Scientist: The target is an ASCH domain-containing protein from Bacteroidales: MEKLVTIIDQLPLASRPYTAQDGTQKVFNSRGFILSDGIDEFYAEMTGDMAVAAGEYDTGVWHKVQGYMRQRSFQDKNGVTRYENQIFITKLI

The starting design is a 65-residue minibinder: SILDEQLATYSRADLDYLQANRDAFLAYKRERAKAMGLSEEVIQRIERFFDRFLENLEKYFEENQ

Co-folded model of the target and the binder:
Amino acid sequence: MEKLVTIIDQLPLASRPYTAQDGTQKVFNSRGFILSDGIDEFYAEMTGDMAVAAGEYDTGVWHKVQGYMRQRSFQDKNGVTRYENQIFITKLI
Amino acid sequence: SILDEQLATYSRADLDYLQANRDAFLAYKRERAKAMGLSEEVIQRIERFFDRFLENLEKYFEENQ
Repeated sequence: MEKLVTIIDQLPLASRPYTAQDGTQKVFNSRGFILSDGIDEFYAEMTGDMAVAAGEYDTGVWHKVQGYMRQRSFQDKNGVTRYENQIFITKLI
Repeated sequence: SILDEQLATYSRADLDYLQANRDAFLAYKRERAKAMGLSEEVIQRIERFFDRFLENLEKYFEENQ
């Protein structure tokens, strides 16, 4: 998907260690963004090397964001299945 | 510009609706942002960008009459 946005806020890099399937210690990097299409705000994330390499973007400039949506699910304390749509950034021009 | 591309996706009716319901829309945005744990600084930035976008829409439609 592609969308025209301005950046409201750029969150700090989050780094979470994990043990890979082969036993290797690795780090999962992510960086969140609060984006606006002018009318609505939404949350999107960069991950991996892109998140590490990302500089600070100008909040006064419009960008073109490319990415994909992934749904995840979980059960709440009452056993009800809840859904969350996550947006991941693959390119921010 | 990217801003011009975005403005072109809206109609006069969209602008009229947003202007007529501005306060309610901003109130919903503020409550949602607070529930997300966003700081007052970020909330104010959201509010300013929304109003600025409405101004840009208004000017866009004035220029196309």

Where do they meet?

Colleague: The binder's three helices cover several target strands and the loop from Asp37 to Asp40. The target offers nonpolar surface at Leu4, Ile8, Ile39 and Trp62, alongside acidic residues such as Asp9, Asp37 and Glu41. All structures and outcomes here are computed, not measured. Each step makes swaps in the template, the best binder so far.

Scientist: Take Ile2Ser with Gln6Phe, in helix 1. Both old residues touch target Leu4 and Trp62. Ile2 also meets target His63, while Gln6 hydrogen-bonds to the target's Asp37 backbone.

Colleague: The pair is expected to hurt badly, and no reliable binding arrangement emerges. Serine probably gives up nonpolar packing, while phenylalanine's side chain cannot make that hydrogen bond.

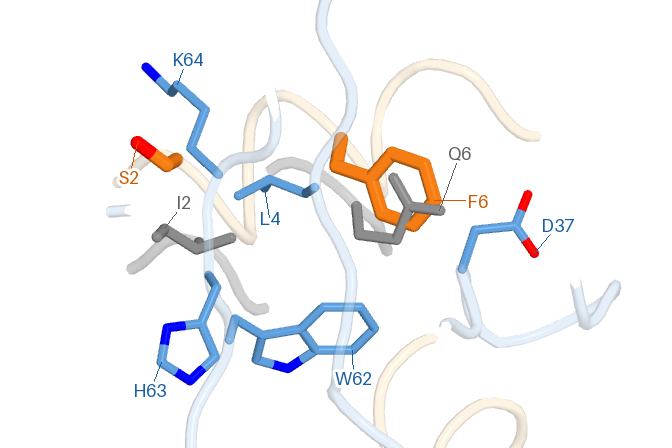
Gln6Phe and Ile2Ser, with old side chains gray and new ones orange, near target Leu4, Asp37, Trp62 and His63 in blue. Dashes in these pictures mark polar contacts in a single prediction; the discussion ignores those that don't recur across predictions.

Scientist: What about Tyr10Ala with Phe49Gln? Tyr10, in a loop, rests on target Ile39, and Phe49, in helix 3, on target Ile8 and Thr59.

Colleague: They are expected to hurt. The binder's placement becomes uncertain, perhaps because removing both rings leaves too little packing.

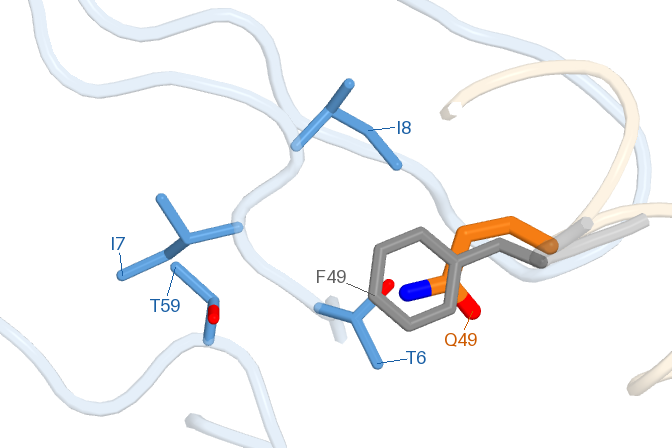
Phe49Gln near target Ile8 and Thr59.

Scientist: And Glu5Asp, Lys29Met and Phe53Tyr? Glu5 grazes target Leu4 and Lys64. Lys29, in helix 2, bonds to the target's Ile39 backbone and salt-bridges its Glu41. Phe53, in helix 3, covers target Gly38, Ile39 and Trp62.

Colleague: This step is expected to hurt greatly, leaving no dependable contacts to read. Methionine lacks lysine's charge and hydrogen-bond donor, and tyrosine's hydroxyl may fit poorly, but their effects can't be separated.

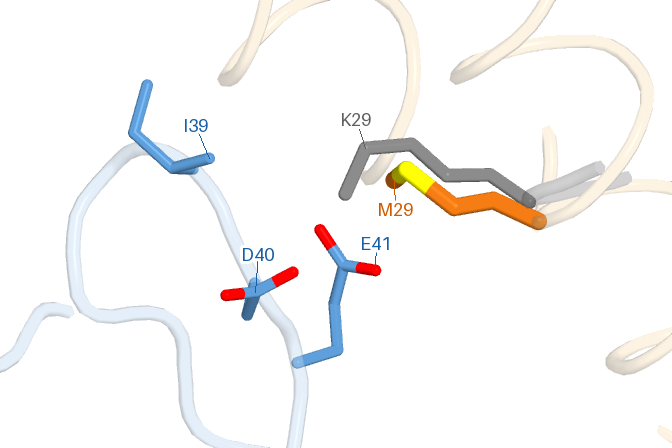
Lys29Met overlaid on the template's pose, near target Ile39 and Glu41.

Scientist: How do Leu38Met, Phe49Leu and Leu54Gln fare? Loop residue Leu38 lies against target Ile34, Phe49 against target Ile8 and Thr59, and Leu54 just brushes target Ile39.

Colleague: Together they are expected to hurt. The fit is unresolved, though a smaller residue at 49 and a polar one at 54 could loosen helix 3's packing.

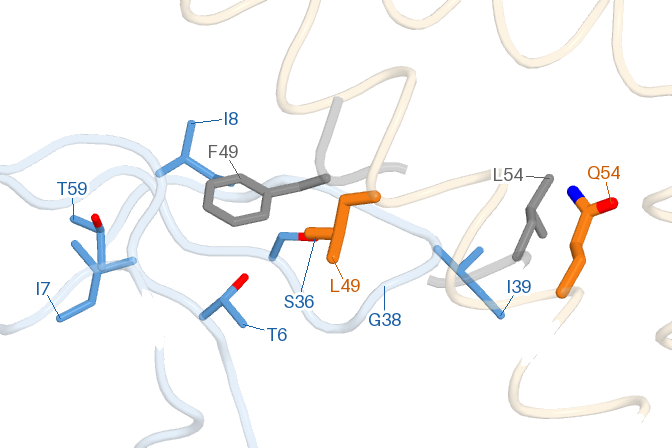
Phe49Leu and Leu54Gln near target Ile8, Ile39 and Thr59.

Scientist: Consider Leu3Gly with Glu5Phe. Leu3 leans on target Trp62, and Glu5 skims target Leu4 and Lys64.

Colleague: Expect them to hurt severely. The binder finds no convincing position. Glycine removes the side chain that met target Trp62 and may also fray helix 1.

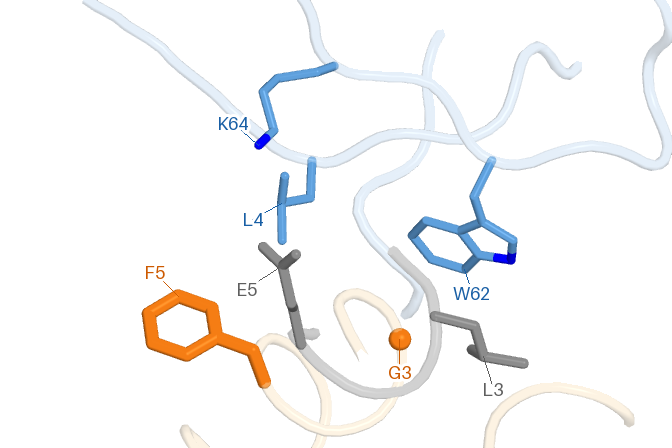
Glu5Phe and Leu3Gly overlaid on the template's pose, near target Leu4, Trp62 and Lys64.

Scientist: What of Phe25Tyr, Phe49Ile and Phe53Ile? Phe25, in helix 2, has no lasting target contact. The other rings cover target Ile8, Thr59, Gly38, Ile39 and Trp62 between them.

Colleague: These swaps are expected to hurt, with the docking left in doubt. Isoleucine stays hydrophobic, but its branched shape may be a poor substitute for a broad ring.

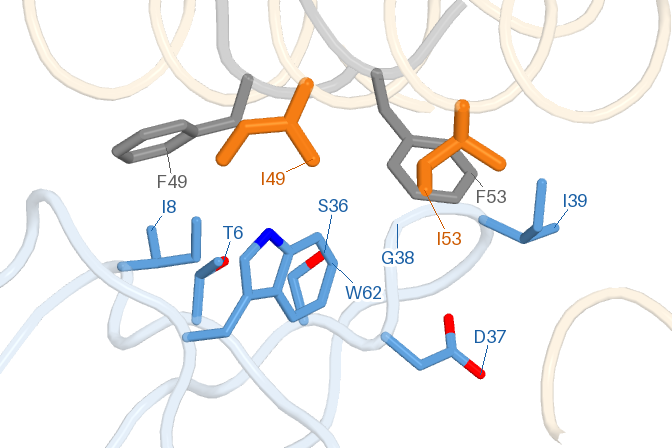
Phe53Ile and Phe49Ile near target Ile8, Ile39 and Trp62.

Scientist: And Val42Thr with Ile46Asn, in helix 3? Val42 sits against target Asp9, and Ile46 against target Glu41.

Colleague: That is expected to hurt a great deal, and no trustworthy complex results. Even beside acidic partners, these positions may need nonpolar bulk. Asparagine is also a poor helix former.

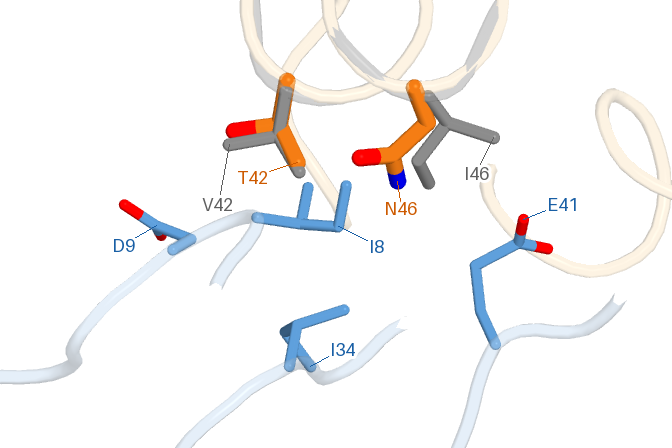
Ile46Asn and Val42Thr overlaid on the template's pose, near target Asp9 and Glu41.

Scientist: Next come Gln6Phe, Ala35Ser and Phe49Ser. Gln6 bonds to the target's Asp37 backbone, Ala35 in helix 2 has no regular target partner, and Phe49 meets target Ile8 and Thr59.

Colleague: The combination is expected to hurt sharply. Its contacts can't be assigned, but losing both a hydrogen bond and a ring is a plausible cause.

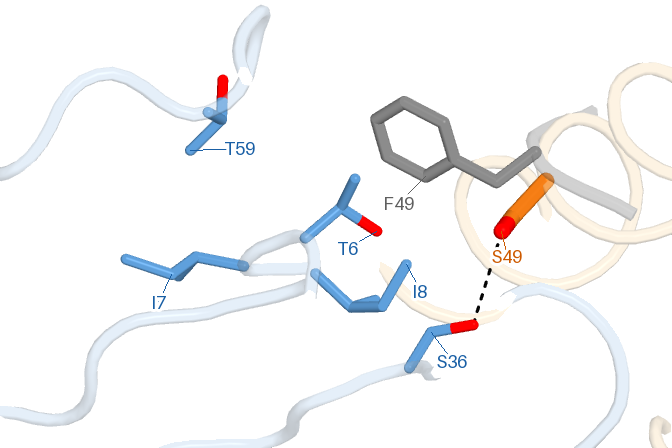
Phe49Ser near target Ile8 and Thr59.

Scientist: What about Met36Leu, Ile46Arg and Phe53Leu? Met36, in helix 2, scarcely reaches target Ile34. Ile46 contacts target Glu41, and Phe53 spans target Gly38, Ile39 and Trp62.

Colleague: They are expected to hurt badly, with no clear placement. Arginine could in principle pair with target Glu41, but its length, or the missing ring at 53, may spoil the fit.

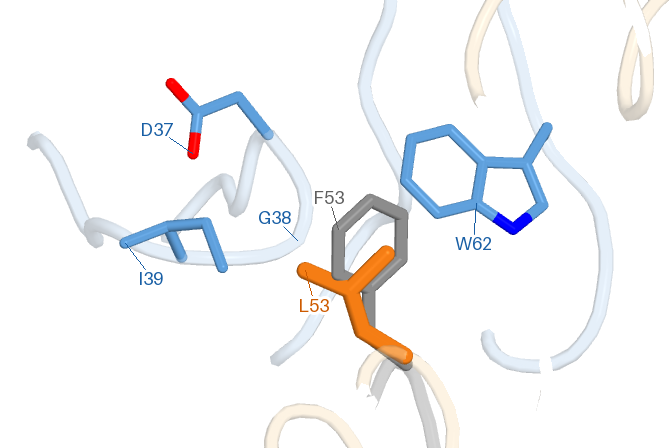
Phe53Leu overlaid on the template's pose, near target Gly38, Ile39 and Trp62.

Scientist: Take Gln6Arg with Tyr10Phe. Gln6 touches target Leu4, Trp62 and the Asp37 backbone, while Tyr10 rests on target Ile39.

Colleague: This pair is expected to help greatly, and both swaps enter the template. Arg6 keeps glutamine's contacts and adds packing and a salt bridge with target Asp37. Phe10 stays on target Ile39, although binder Phe50 loses touch with it. The new charge pair is a likely contributor, but neither swap appears alone.

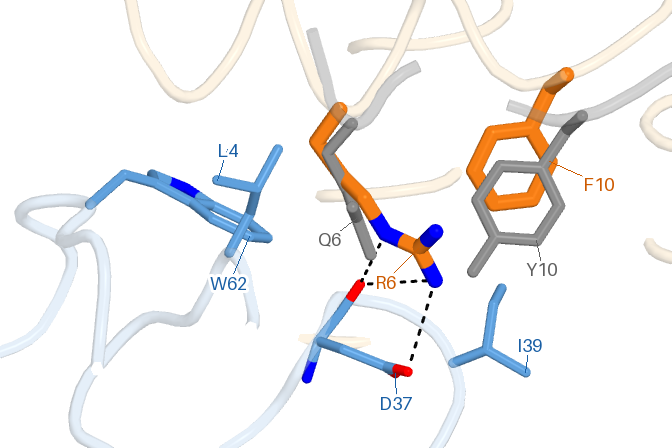
Gln6Arg and Tyr10Phe near target Leu4, Asp37, Ile39 and Trp62.

Scientist: How about Arg45Lys with Phe49Gln? Arg45, in helix 3, lies on target Ile8, bonds to its backbone and salt-bridges target Asp9. Phe49 now touches target Ile8 and Gly60.

Colleague: They are expected to hurt severely, so the template stands. No firm arrangement appears, possibly because the ring and arginine's broad hydrogen-bonding tip both go.

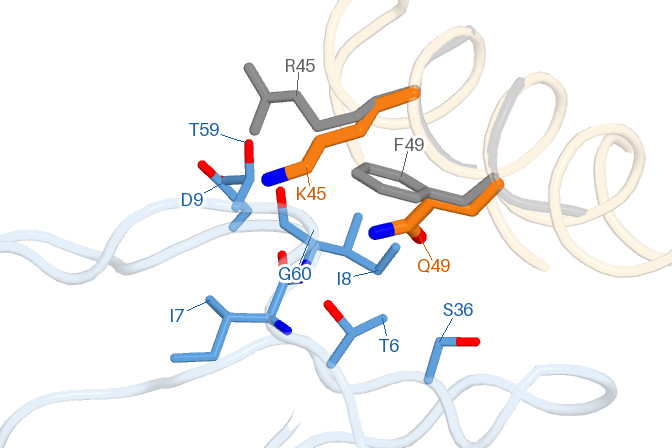
Phe49Gln and Arg45Lys overlaid on the template's pose, near target Ile8, Asp9 and Gly60.

Scientist: Suppose Arg45Lys and Phe49Gln come with Tyr28Glu. Arg45 and Phe49 start with those same contacts, and Tyr28, in helix 2, has no persistent hold on the target.

Colleague: That is expected to help, and all three are carried forward. Lys45 keeps the packing on target Ile8 and the bridge to Asp9, without the backbone bond. Gln49 meets target Thr6 and Ile8. Only Tyr28Glu distinguishes this from the previous step, yet Glu28 has no lasting target partner, so the contacts don't explain the reversal.

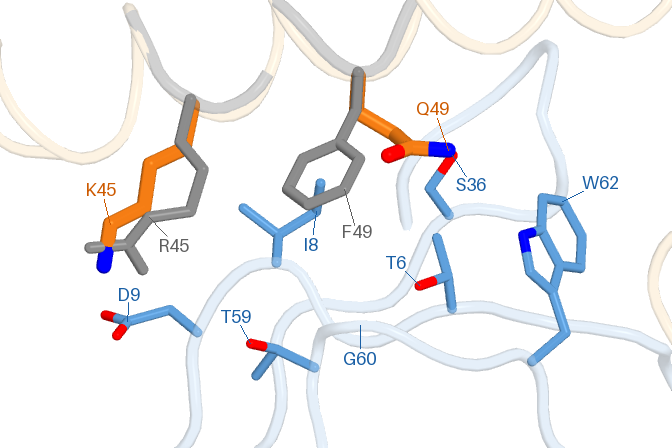
Phe49Gln and Arg45Lys near target Thr6, Ile8 and Asp9.

Scientist: And Asp4Glu, Arg6Phe and Gln49Ser? Asp4, in helix 1, makes no consistent target contact. Arg6 engages target Leu4, Asp37 and Trp62, and Gln49 touches target Thr6 and Ile8.

Colleague: Expect this to hurt greatly. The binding geometry is uncertain, but phenylalanine cannot replace arginine's polar bonds. Every variant with Phe6 fares poorly, though always alongside other swaps.

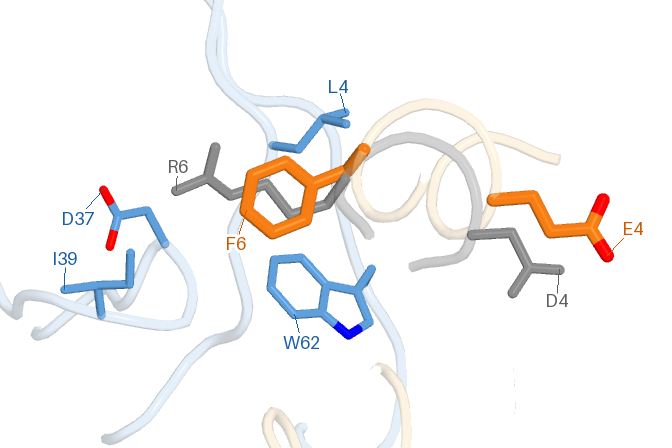
Arg6Phe and Asp4Glu near target Leu4, Asp37 and Trp62.

Scientist: What of Lys29Leu, Gln49Glu and Phe53Glu? Lys29 holds target Ile39 and Glu41, Gln49 meets target Thr6 and Ile8, and Phe53 covers target Gly38, Ile39 and Trp62.

Colleague: The set is expected to hurt heavily and yields no credible complex. Removing a positive charge and adding negative ones probably suits this acidic site poorly, especially where glutamate replaces a packed ring.

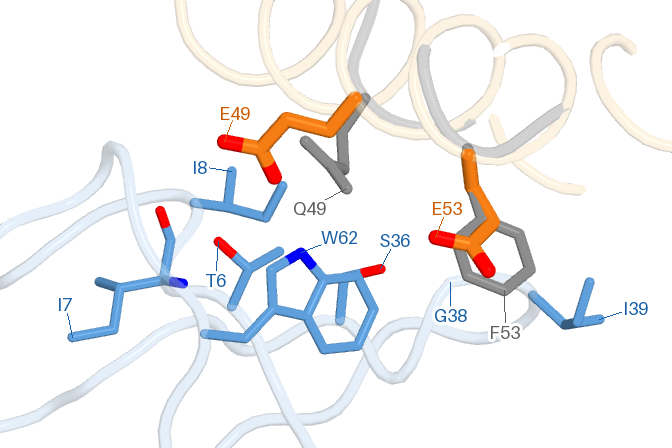
Gln49Glu and Phe53Glu overlaid on the template's pose, near target Ile8, Ile39 and Trp62.

Scientist: Consider Leu7Met in helix 1 and Glu47Leu in helix 3. Neither old residue stays in touch with the target.

Colleague: They are expected to make little difference, and neither is kept. Met7 grazes target Trp62, Leu47 finds no stable target contact, and binder Gln49 gains a hydrogen bond to target Thr6. Those additions apparently count for little.

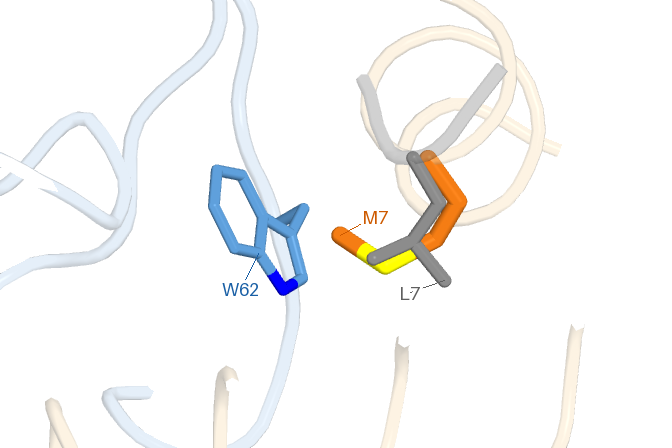
Leu7Met near target Trp62.

Scientist: And Leu7Met with Gln49Phe and Asn56Gln? Gln49 touches target Thr6 and Ile8, while Leu7 and helix 3's Asn56 lack regular target partners.

Colleague: These are expected to help, and they join the template. All three reach target Trp62, Met7 and Phe49 by packing and Gln56 by a hydrogen bond. Phe49 also covers target Thr6, Ile8 and Ser36. Elsewhere, binder Lys29 gains a bond to the target's Gly38 backbone, Arg32 salt-bridges target Asp40, and Met36 meets target Phe42. Enclosing the tryptophan may explain the gain, though no single swap can take credit.

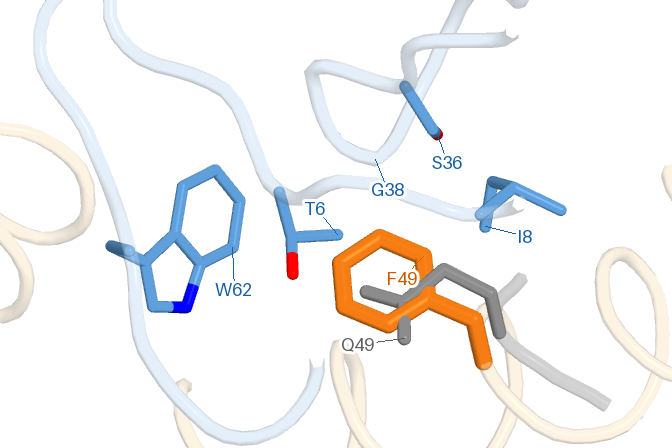
Gln49Phe near target Thr6, Ile8, Ser36 and Trp62.

Scientist: Which design comes out best overall?

Colleague: That one, with a confidently modelled interface and far better predicted binding than the start. It carries Gln6Arg, Leu7Met, Tyr10Phe, Tyr28Glu, Arg45Lys and Asn56Gln, with Phe49 restored: SILDERMATFSRADLDYLQANRDAFLAEKRERAKAMGLSEEVIQKIERFFDRFLEQLEKYFEENQ

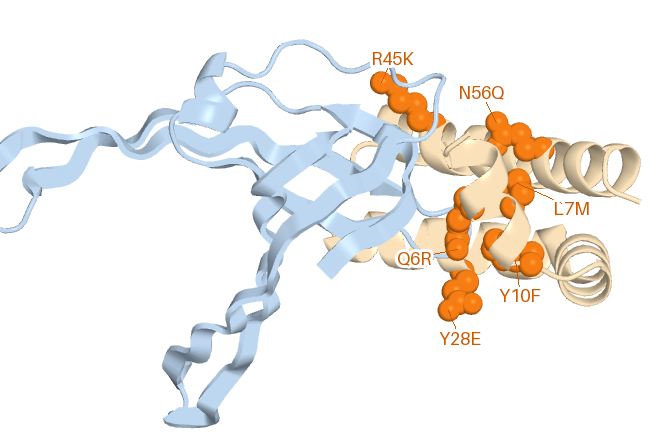
The final complex, with the target pale blue, the binder pale orange and side chains that differ from the start as orange spheres.

Scientist: So what does this target want from a binder?

Colleague: The predictions favor hydrophobic packing bordered by positive charges. Binder Ile2, Leu3, Met7, Phe49 and Phe53 surround target Trp62, with Gln56 adding a hydrogen bond. Binder Phe10, Leu18 and Phe53 cover target Ile39, while binder Ile46 and Phe49 cover target Ile8. Binder Arg6, Lys29, Arg32 and Lys45 pair with target Asp37, Glu41, Asp40 and Asp9, respectively. Binder Glu28 is favored in the one setting tried, for unclear reasons, and with it position 49 accepts glutamine as well as phenylalanine.

Because the swaps come in groups, the warnings are tentative. On the binder, the predictions argue against phenylalanine at 6, small residues at 2 and 3, an uncharged residue at 29, polar or charged ones at 46, and replacing the phenylalanine at 53.